# Changing a nanobody against a phage tail assembly chaperone-like protein

The starting design is a 126-residue nanobody whose three binding loops (CDRs) rest on a largely helical face of its target, a phage tail assembly chaperone-like domain-containing protein from Desulfocurvibacter africanus.

Target: MAVESPAPSVDQLANAIRAKRDRRLAASDRYRLPDYPHADEAARQAWLGYRQALRNVPEQEGFPWSGANDPAVPWPAEPVGEQG

Starting design: QVQLVESGGGPVEAGGSLRLSCAASGRTWLIVFMAWFRQAPGKEREFLSVLYLYDGPTSIADSVKGRFTMSRDPAKITVYLQMNGLKPEDTAVYYCAAGGAGRRLSVDSPESYDDWGQGTQVTVSS

The predicted pose of the binder on its target:
């Protein structure tokens, strides 16, 4: 049987983006807890901003582009350099 | 990108008050903190105040503490600088700046900010 996948629908592309957003939110859930021991206030703000930027990805012009791996998707960069 | 537009500058007599505004537009969800700086002729930009957008505190430079207060509009990405007891040495171009998530060394350094407004002139006459 020839395996030839049809092009993904707009809904499938959108759902892939939401799934990736949700995984990144889940991976960063600890940083929004009130008692998480951030190094300083700037570190806390960076994580809260990162998570808000993730929530906003589906609201951007062009959504859903060509899905979650499209370079045009404005994925926010994770905060860096605050450990150690 | 983020666009920042300052307003509210102008001439004012010594002892007077002004309130500066800075409205952000564009990709405003990328903003984590906003700050005010000023630059007098022939001098480097001077940090005045920073406000963290996610239920964070404000901080104000010692040189203007007690006279200047930074605040934000609760409904939109607009910050204010209330300036009271103005002196001739406060004459400068006042700049709004915004910084995003990422590596942080110091919020009082201009290098910590990704986006800047074009500035608004404040001139304090004696």
């Amino acid at each position: 049987m020839a395996v030839e996948s049809p092009a993904p629908s707009v809904d499938q592309l959108a759902n892939a983006i939401r799934a990736k957003r949700d995984r990144r939110l889940a991976a960063s859930d600890r940083y929004r807890l009130p008692d998480y021991p951030h190094a300083d206030e700037a570190a806390r703000q960076a994580w809260l901003g990162y998570r808000q930027a993730l929530r906003n990805v589906p609201e951007q012009e062009g959504f859903p582009w060509s899905g979650a791996n499209d370079p045009a998707v404005p994925w926010p960069a994770e905060p860096v350099g605050e450990q150690g | 990108q983020v666009q920042l537009v300052e307003s509210g500058g102008g001439p004012v007599e010594a002892g007077g008050s002004l309130r500066l505004s800075c409205a952000a537009s564009g990709r405003t969800w990328l903003i984590v903190f906003m700050a005010w700086f000023r630059q007098a002729p022939g001098k480097e930009r001077e940090f005045l105040s920073v406000l963290y957008l996610y239920d964070g505190p404000t901080s104000i430079a010692d040189s203007v503490k007690g006279r200047f207060t930074m605040s934000r509009d609760p409904a939109k990405i607009t910050v204010y600088l209330q300036m009271n007891g103005l002196k001739p040495e406060d004459t400068a171009v006042y700049y709004c700046a915004a910084g995003g998530a990422g590596r942080r060394l110091s919020v009082d350094s201009p290098e910590s900010y990704d986006d800047w407004g074009q500035g608004t002139q404040v001139t304090v006459s004696s």

Numbering runs sequentially along each chain, with no antibody scheme. In CDR1, W29 lies against target A53, N56 and Q60, and V32 against target Q45 and A46. CDR2 covers the target helix from E41 to Q52, making backbone hydrogen bonds to R44 and Q45. In CDR3, A101 and R104 meet target A46 and A42, respectively.

Every structure and outcome here is computed, and none has been tested experimentally. Each candidate changes the binder, starting from the running best.

## Candidate 1

CDR1's L30 grazes target A53. Going by the prediction, can I order L30G without worrying about losing binding?

Prediction: No, binding is expected to drop. The variant cannot be placed reliably, perhaps because glycine removes hydrophobic bulk and loosens the loop.

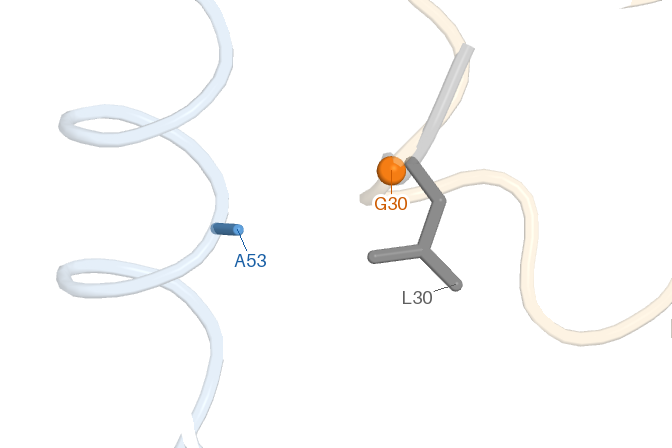
L30G beside target A53, with the old side chain gray, the new one orange and the target blue. Here and below, any dashes link polar atoms that lie close in one sampled model; a bond that most other predictions lack is treated as absent in the text.

## Candidate 2

CDR1's W29 meets target A53, N56 and Q60. CDR2's Y54 covers target Q45, L48, G49 and Q52, with backbone hydrogen bonds to R44 and Q45. True or false: compared with the running best, W29F plus Y54V changes predicted binding very little.

Prediction: False; modelled binding improves greatly, and both changes carry forward. F29 keeps tryptophan's partners and adds target V57 and P74, while V54 retains only L48. Binder R27 gains target P74, binder V32 gains G49, and binder A101 trades A46 for Y50. Binder D55 loses its backbone bond to target R44. Smaller side chains may let the nanobody settle more closely, though this pair cannot show which matters.

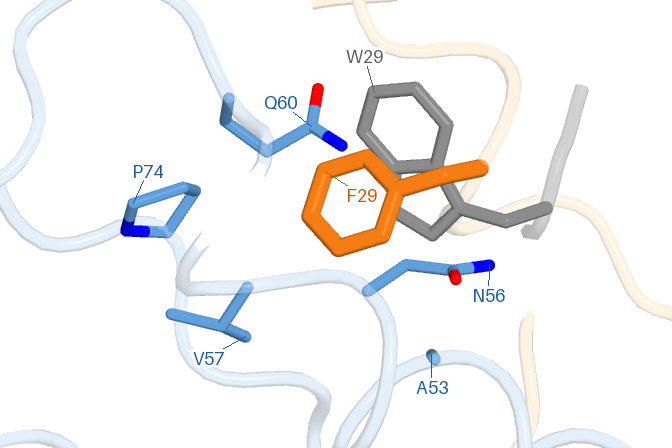
W29F with target A53, N56, V57, Q60 and P74.

## Candidate 3

In CDR3, G102 skims the target loop from A77 to V80, and R103 forms a salt bridge with target E82. True or false: the G102F, R103N variant is predicted to bind less tightly than the running best.

Prediction: True, it is expected to bind far less tightly. No dependable pose emerges. Asparagine cannot keep the salt bridge, and phenylalanine may crowd the loop.

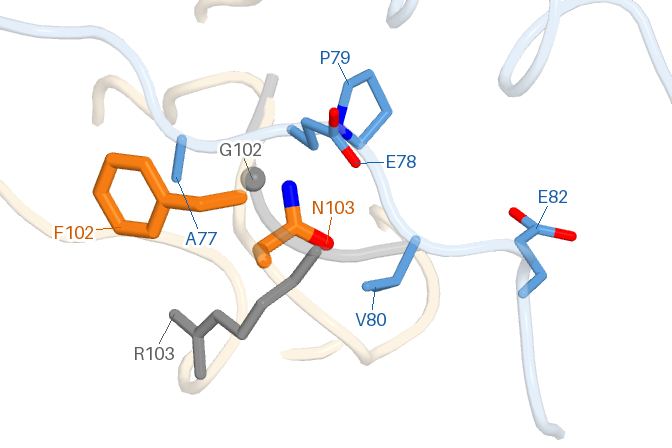
G102F and R103N with target A77 to V80 and E82.

## Candidate 4

CDR3's A101 nestles against target Y50 and P79. Is the A101K variant a stronger predicted binder than the running best?

Prediction: No, it is computed to be much weaker, and its placement is uncertain. A long, charged side chain probably fits poorly against these rings.

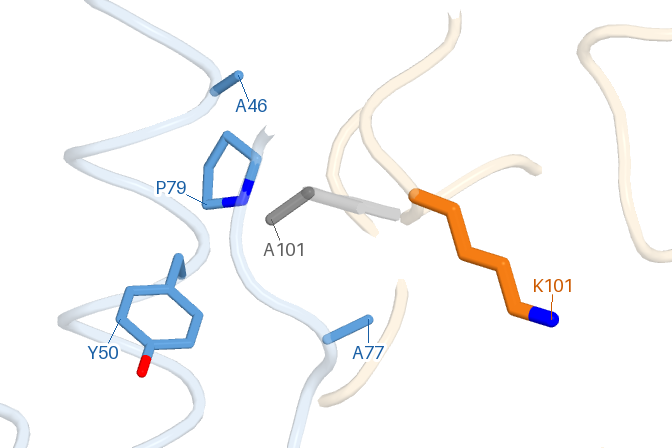
A101K with target A46, Y50, A77 and P79.

## Candidate 5

CDR1's L30 now touches target P76. In CDR3, G102 skims target A77 to V80, and R104 rests on V80. Is predicted binding impaired by L30F, G102M and R104K together?

Prediction: Yes, modelled binding is badly impaired. Added bulk at 30 or 102 could be responsible, but there is no trustworthy pose to judge from.

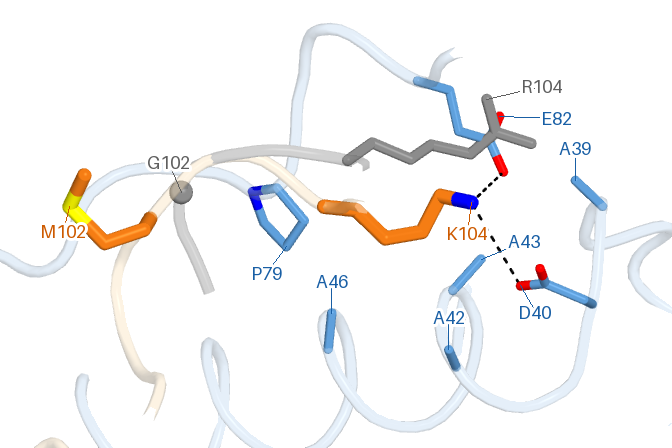
R104K and G102M with target residues including A42, A46, P79 and E82.

## Candidate 6

CDR1's R27 touches target P74 and hydrogen-bonds to the backbone of target A72. F33 in CDR1 and L105 in CDR3 make no lasting contact. Can I order R27L, F33Q and L105Y together without expecting to lose binding?

Prediction: Yes, binding is predicted to improve, and all three changes carry forward. L27 only brushes P74, while Q33 and Y105 have no consistent target partner. The contacts do not explain the gain.

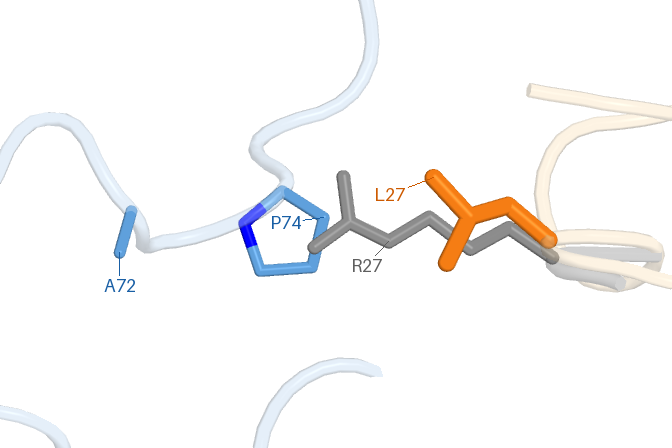
R27L with target A72 and P74.

## Candidate 7

Binder A101 still sits against target Y50 and P79. True or false: compared with the running best, A101Y changes predicted binding very little.

Prediction: False; computed binding deteriorates sharply. Y101 loses both partners and merely grazes target P76 and A77, suggesting that the ring cannot fit where the methyl group does.

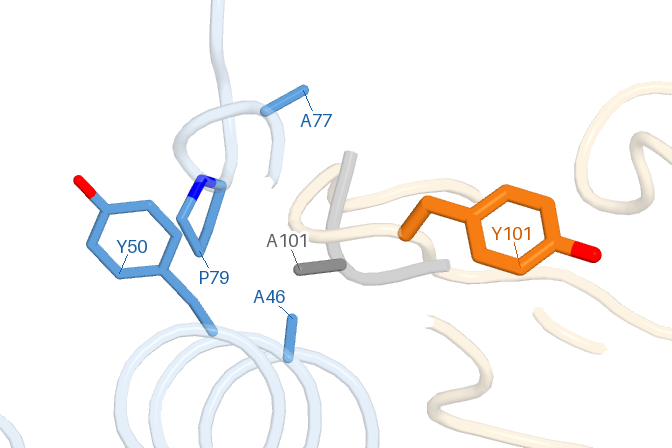
A101Y with target A46, Y50, A77 and P79.

## Candidate 8

CDR3's R104 now lightly touches target G81 and E82. True or false: the R104Y variant is predicted to bind less tightly than the running best.

Prediction: False; expected binding is roughly equal, so R104 stays. Y104 contacts target A42, A43, A46, P79 and V80, and hydrogen-bonds to the V80 backbone. The added contacts bring no clear benefit, perhaps because ordering the target's tail has a cost.

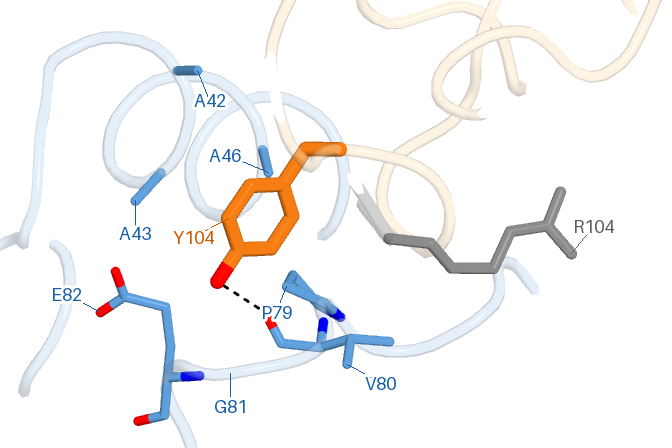
R104Y near target A42, A43, A46 and P79 to E82, with the old binder laid onto the new pose.

## Candidate 9

CDR2's V54 leans on target L48. Is the V54Q variant a stronger predicted binder than the running best?

Prediction: No, it is modelled as equivalent, and V54 stays. Q54 touches target Q52 instead, one helical turn along, apparently an even trade.

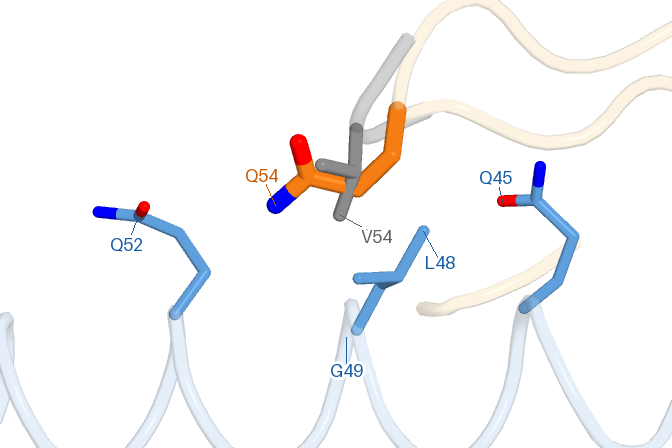
V54Q with target Q45, L48, G49 and Q52.

## Candidate 10

CDR2's P57 makes only glancing contact with target E41 and Q45. Is predicted binding impaired by P57K?

Prediction: Not at all; computed binding is enhanced, and P57K carries forward. K57 forms a salt bridge with target E41. That attraction seems to outweigh two new like-charge pairings, binder K57 near target R44 and binder D55 near target E41.

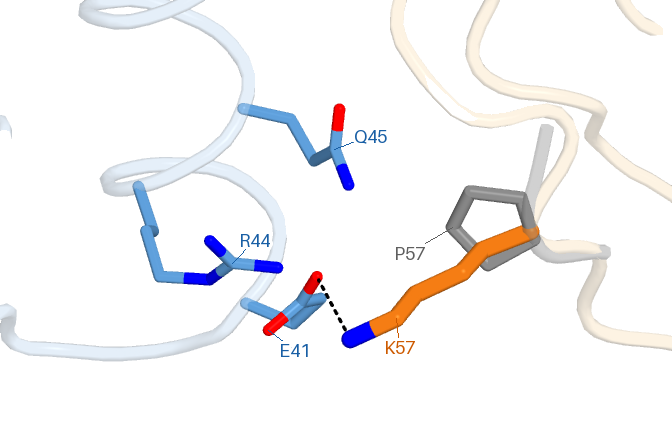
P57K with target E41, R44 and Q45.

## Candidate 11

The methyl group of binder A101 meets target Y50 and P79. Can I order A101V without expecting to lose binding?

Prediction: No, predicted binding drops. V101 keeps Y50 but exchanges P79 for target P76 and A77. Even a modest, branched enlargement appears to disturb the fit.

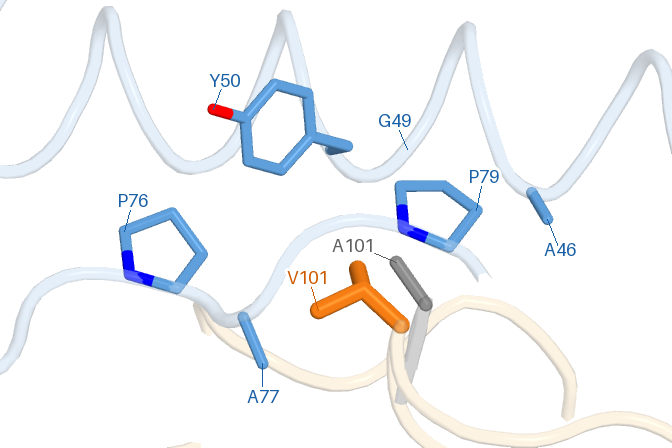
A101V with target residues including Y50, P76, A77 and P79.

## Candidate 12

Binder F29 contacts target A53, N56, V57, Q60 and P74. In CDR2, V54 touches target L48, while D55, near target E41, forms a salt bridge with R44 and a hydrogen bond with Q45. True or false: combining F29S, V54I and D55T changes predicted binding very little.

Prediction: False; modelled binding deteriorates greatly, with no convincing pose. Losing the aromatic ring or the negative charge could each explain it.

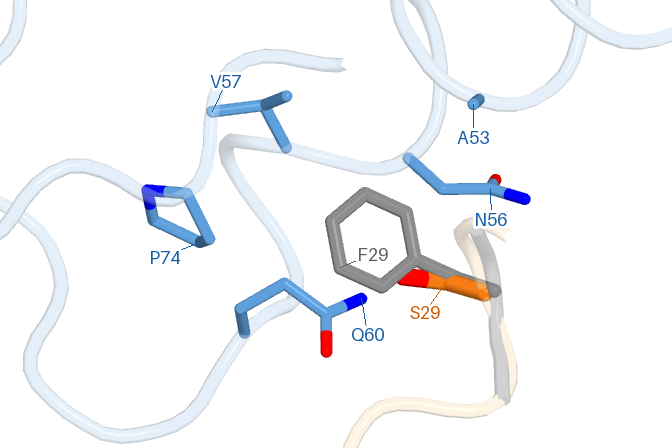
F29S near target A53, N56, V57, Q60 and P74, with the variant laid onto the earlier design's pose.

## Candidate 13

Binder F29 spans target helix residues A53, N56 and V57 and loop residues Q60 and P74. True or false: the F29W variant, which restores the starting residue, is predicted to bind less tightly than the running best.

Prediction: True, it is expected to bind far less tightly. W29 keeps only Q60 and P74, so the larger ring probably cannot seat against the helix here. This isolated reversal suggests that W29F contributes to the gain in candidate 2.

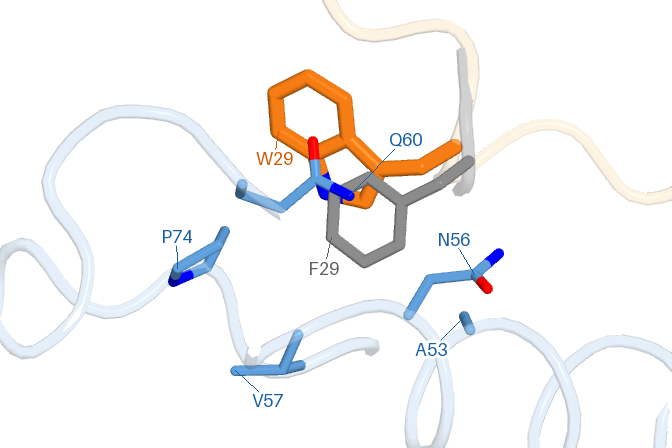
F29W with target A53, N56, V57, Q60 and P74.

## Candidate 14

In CDR3, A101 meets target Y50 and P79, G102 skims target A77 to V80, and R104 rests on V80. Is the A101L, G102N, R104F variant a stronger predicted binder than the running best?

Prediction: No, it is computed to be far weaker. L101 contacts target A46, Y50, P76, A77 and P79. N102 grazes target V80, F104 meets target V80 and G81, and binder R103 gains target A46. Despite the broader contact, bulk at 101 or the loss of glycine may strain CDR3.

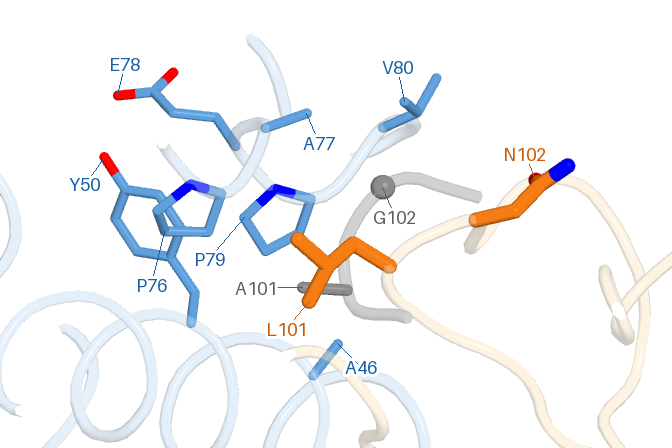
A101L and G102N with target A46, Y50 and P76 to V80.

## Candidate 15

Binder V54 rests against target L48. Is predicted binding impaired by V54L?

Prediction: No, modelled binding is preserved, and V54 stays. L54 keeps L48 and adds target Q52, while binder V32 gains target Q45. With valine, glutamine and leucine faring alike, this position seems to have room to spare.

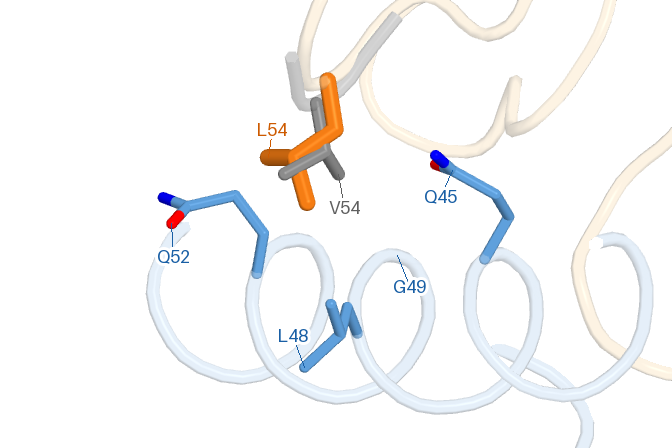
V54L with target Q45, L48, G49 and Q52.

## Candidate 16

In CDR1, L27 brushes target P74 and L30 lies on target P76. Can I order L27I plus L30M without expecting to lose binding?

Prediction: No, predicted binding drops steeply. I27 has no persistent target contact, while M30 stretches across target P74, W75 and P76. The contacts do not explain so large a loss from two conservative changes.

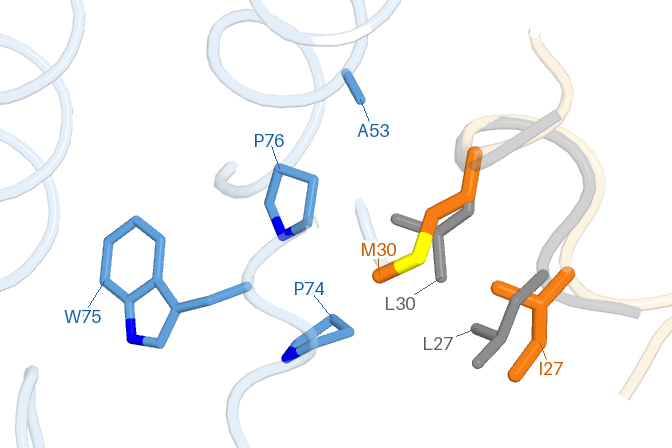
L30M and L27I with target A53, P74, W75 and P76.

## Candidate 17

Binder F29 sits among target A53, N56, V57, Q60 and P74. Binder L30 touches target P76, and binder G102 skims target A77 to V80. True or false: combining F29Y, L30F and G102A changes predicted binding very little.

Prediction: False; computed binding deteriorates severely. The pose shifts, leaving Y29 without a stable contact, F30 on target Q52 and A53, and A102 just reaching target A77. Binder A101 loses target P79, and binder D55 moves away from target E41. All three changes add bulk, and any might unseat the nanobody.

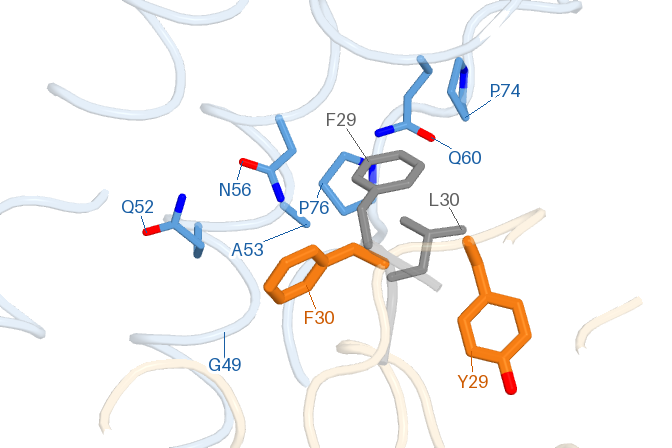
L30F and F29Y with target residues including Q52, A53, P74 and P76.

## Candidate 18

In CDR1, L27 brushes target P74, and F29 engages target A53, N56, V57, Q60 and P74. CDR3's R104 touches target V80. True or false: the L27V, F29M, R104H variant is predicted to bind less tightly than the running best.

Prediction: True, it is expected to bind much less tightly. V27 makes no lasting contact, and M29 keeps only N56 and Q60. H104 skims target V80 to E82, while binder Y105 gains V80 and G81. Losing the flat ring at 29 is a plausible cause, though not isolated here.

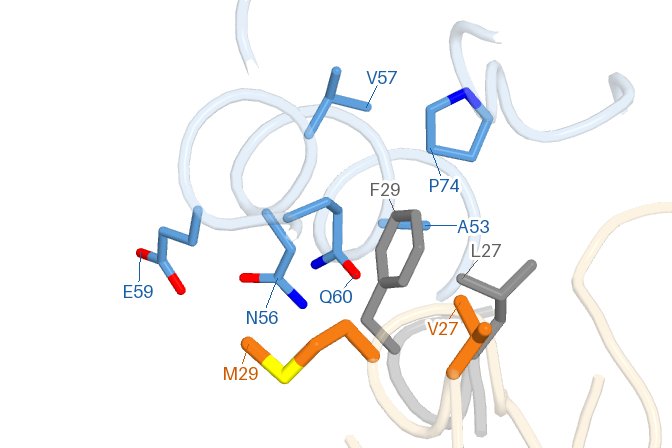
F29M and L27V with target residues including A53, N56, V57, Q60 and P74.

## Candidate 19

CDR1's V32 lies over G49 on the target helix. Is the V32L variant a stronger predicted binder than the running best?

Prediction: No, it is modelled as far weaker. L32 meets target Q45 and A46 instead, and binder Y52 loses target A42. Glycine allows a close approach to the helix, which the longer leucine probably prevents.

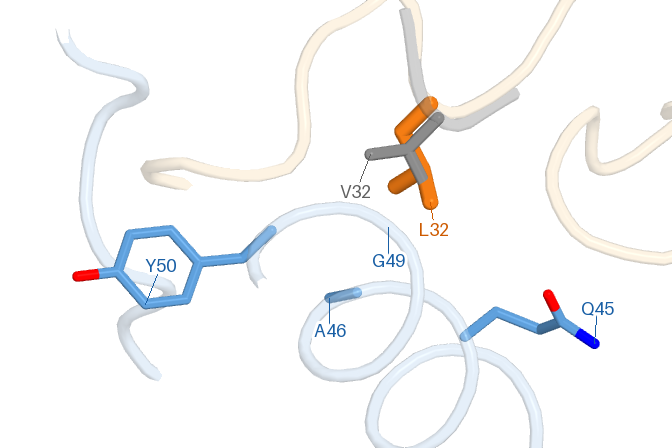
V32L with target Q45, A46, G49 and Y50.

## What does this target want from a binder?

The overall best is candidate 10, carrying R27L, W29F, F33Q, Y54V, P57K and L105Y. It is predicted to bind far better than the start, with a confidently modelled interface.

Final design: QVQLVESGGGPVEAGGSLRLSCAASGLTFLIVQMAWFRQAPGKEREFLSVLYLVDGKTSIADSVKGRFTMSRDPAKITVYLQMNGLKPEDTAVYYCAAGGAGRRYSVDSPESYDDWGQGTQVTVSS

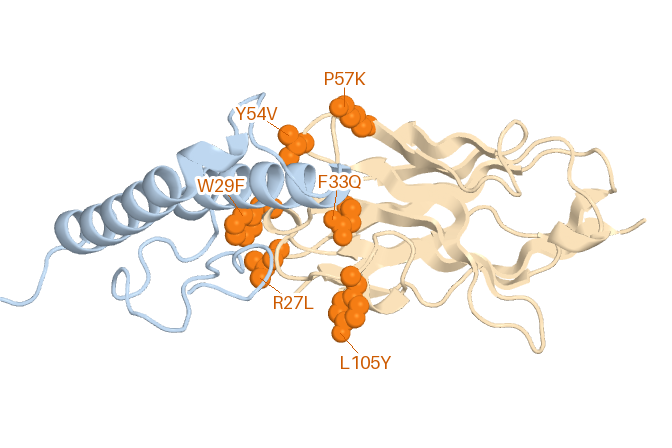
The final complex, with the target pale blue, the binder pale orange and side chains that differ from the start as orange spheres.

The predictions favor closely fitted nonpolar side chains at three binder positions: phenylalanine at 29, between the target helix and P74; valine at 32, over target G49; and alanine at 101, against target Y50 and P79. They also favor keeping L30, which rests on target P76, and probably G102, although that glycine is only changed alongside other residues.

In CDR2, where Y52 rests on target A42 and Q45, the favored design has complementary charges: K57 pairs with target E41, and D55, never tested alone, with target R44. Binder position 54 accepts valine, leucine or glutamine, and 104 accepts arginine or tyrosine.

The predictions argue against enlarging binder residues 29, 32 or 101, and against choosing a side chain simply because it touches more of the target.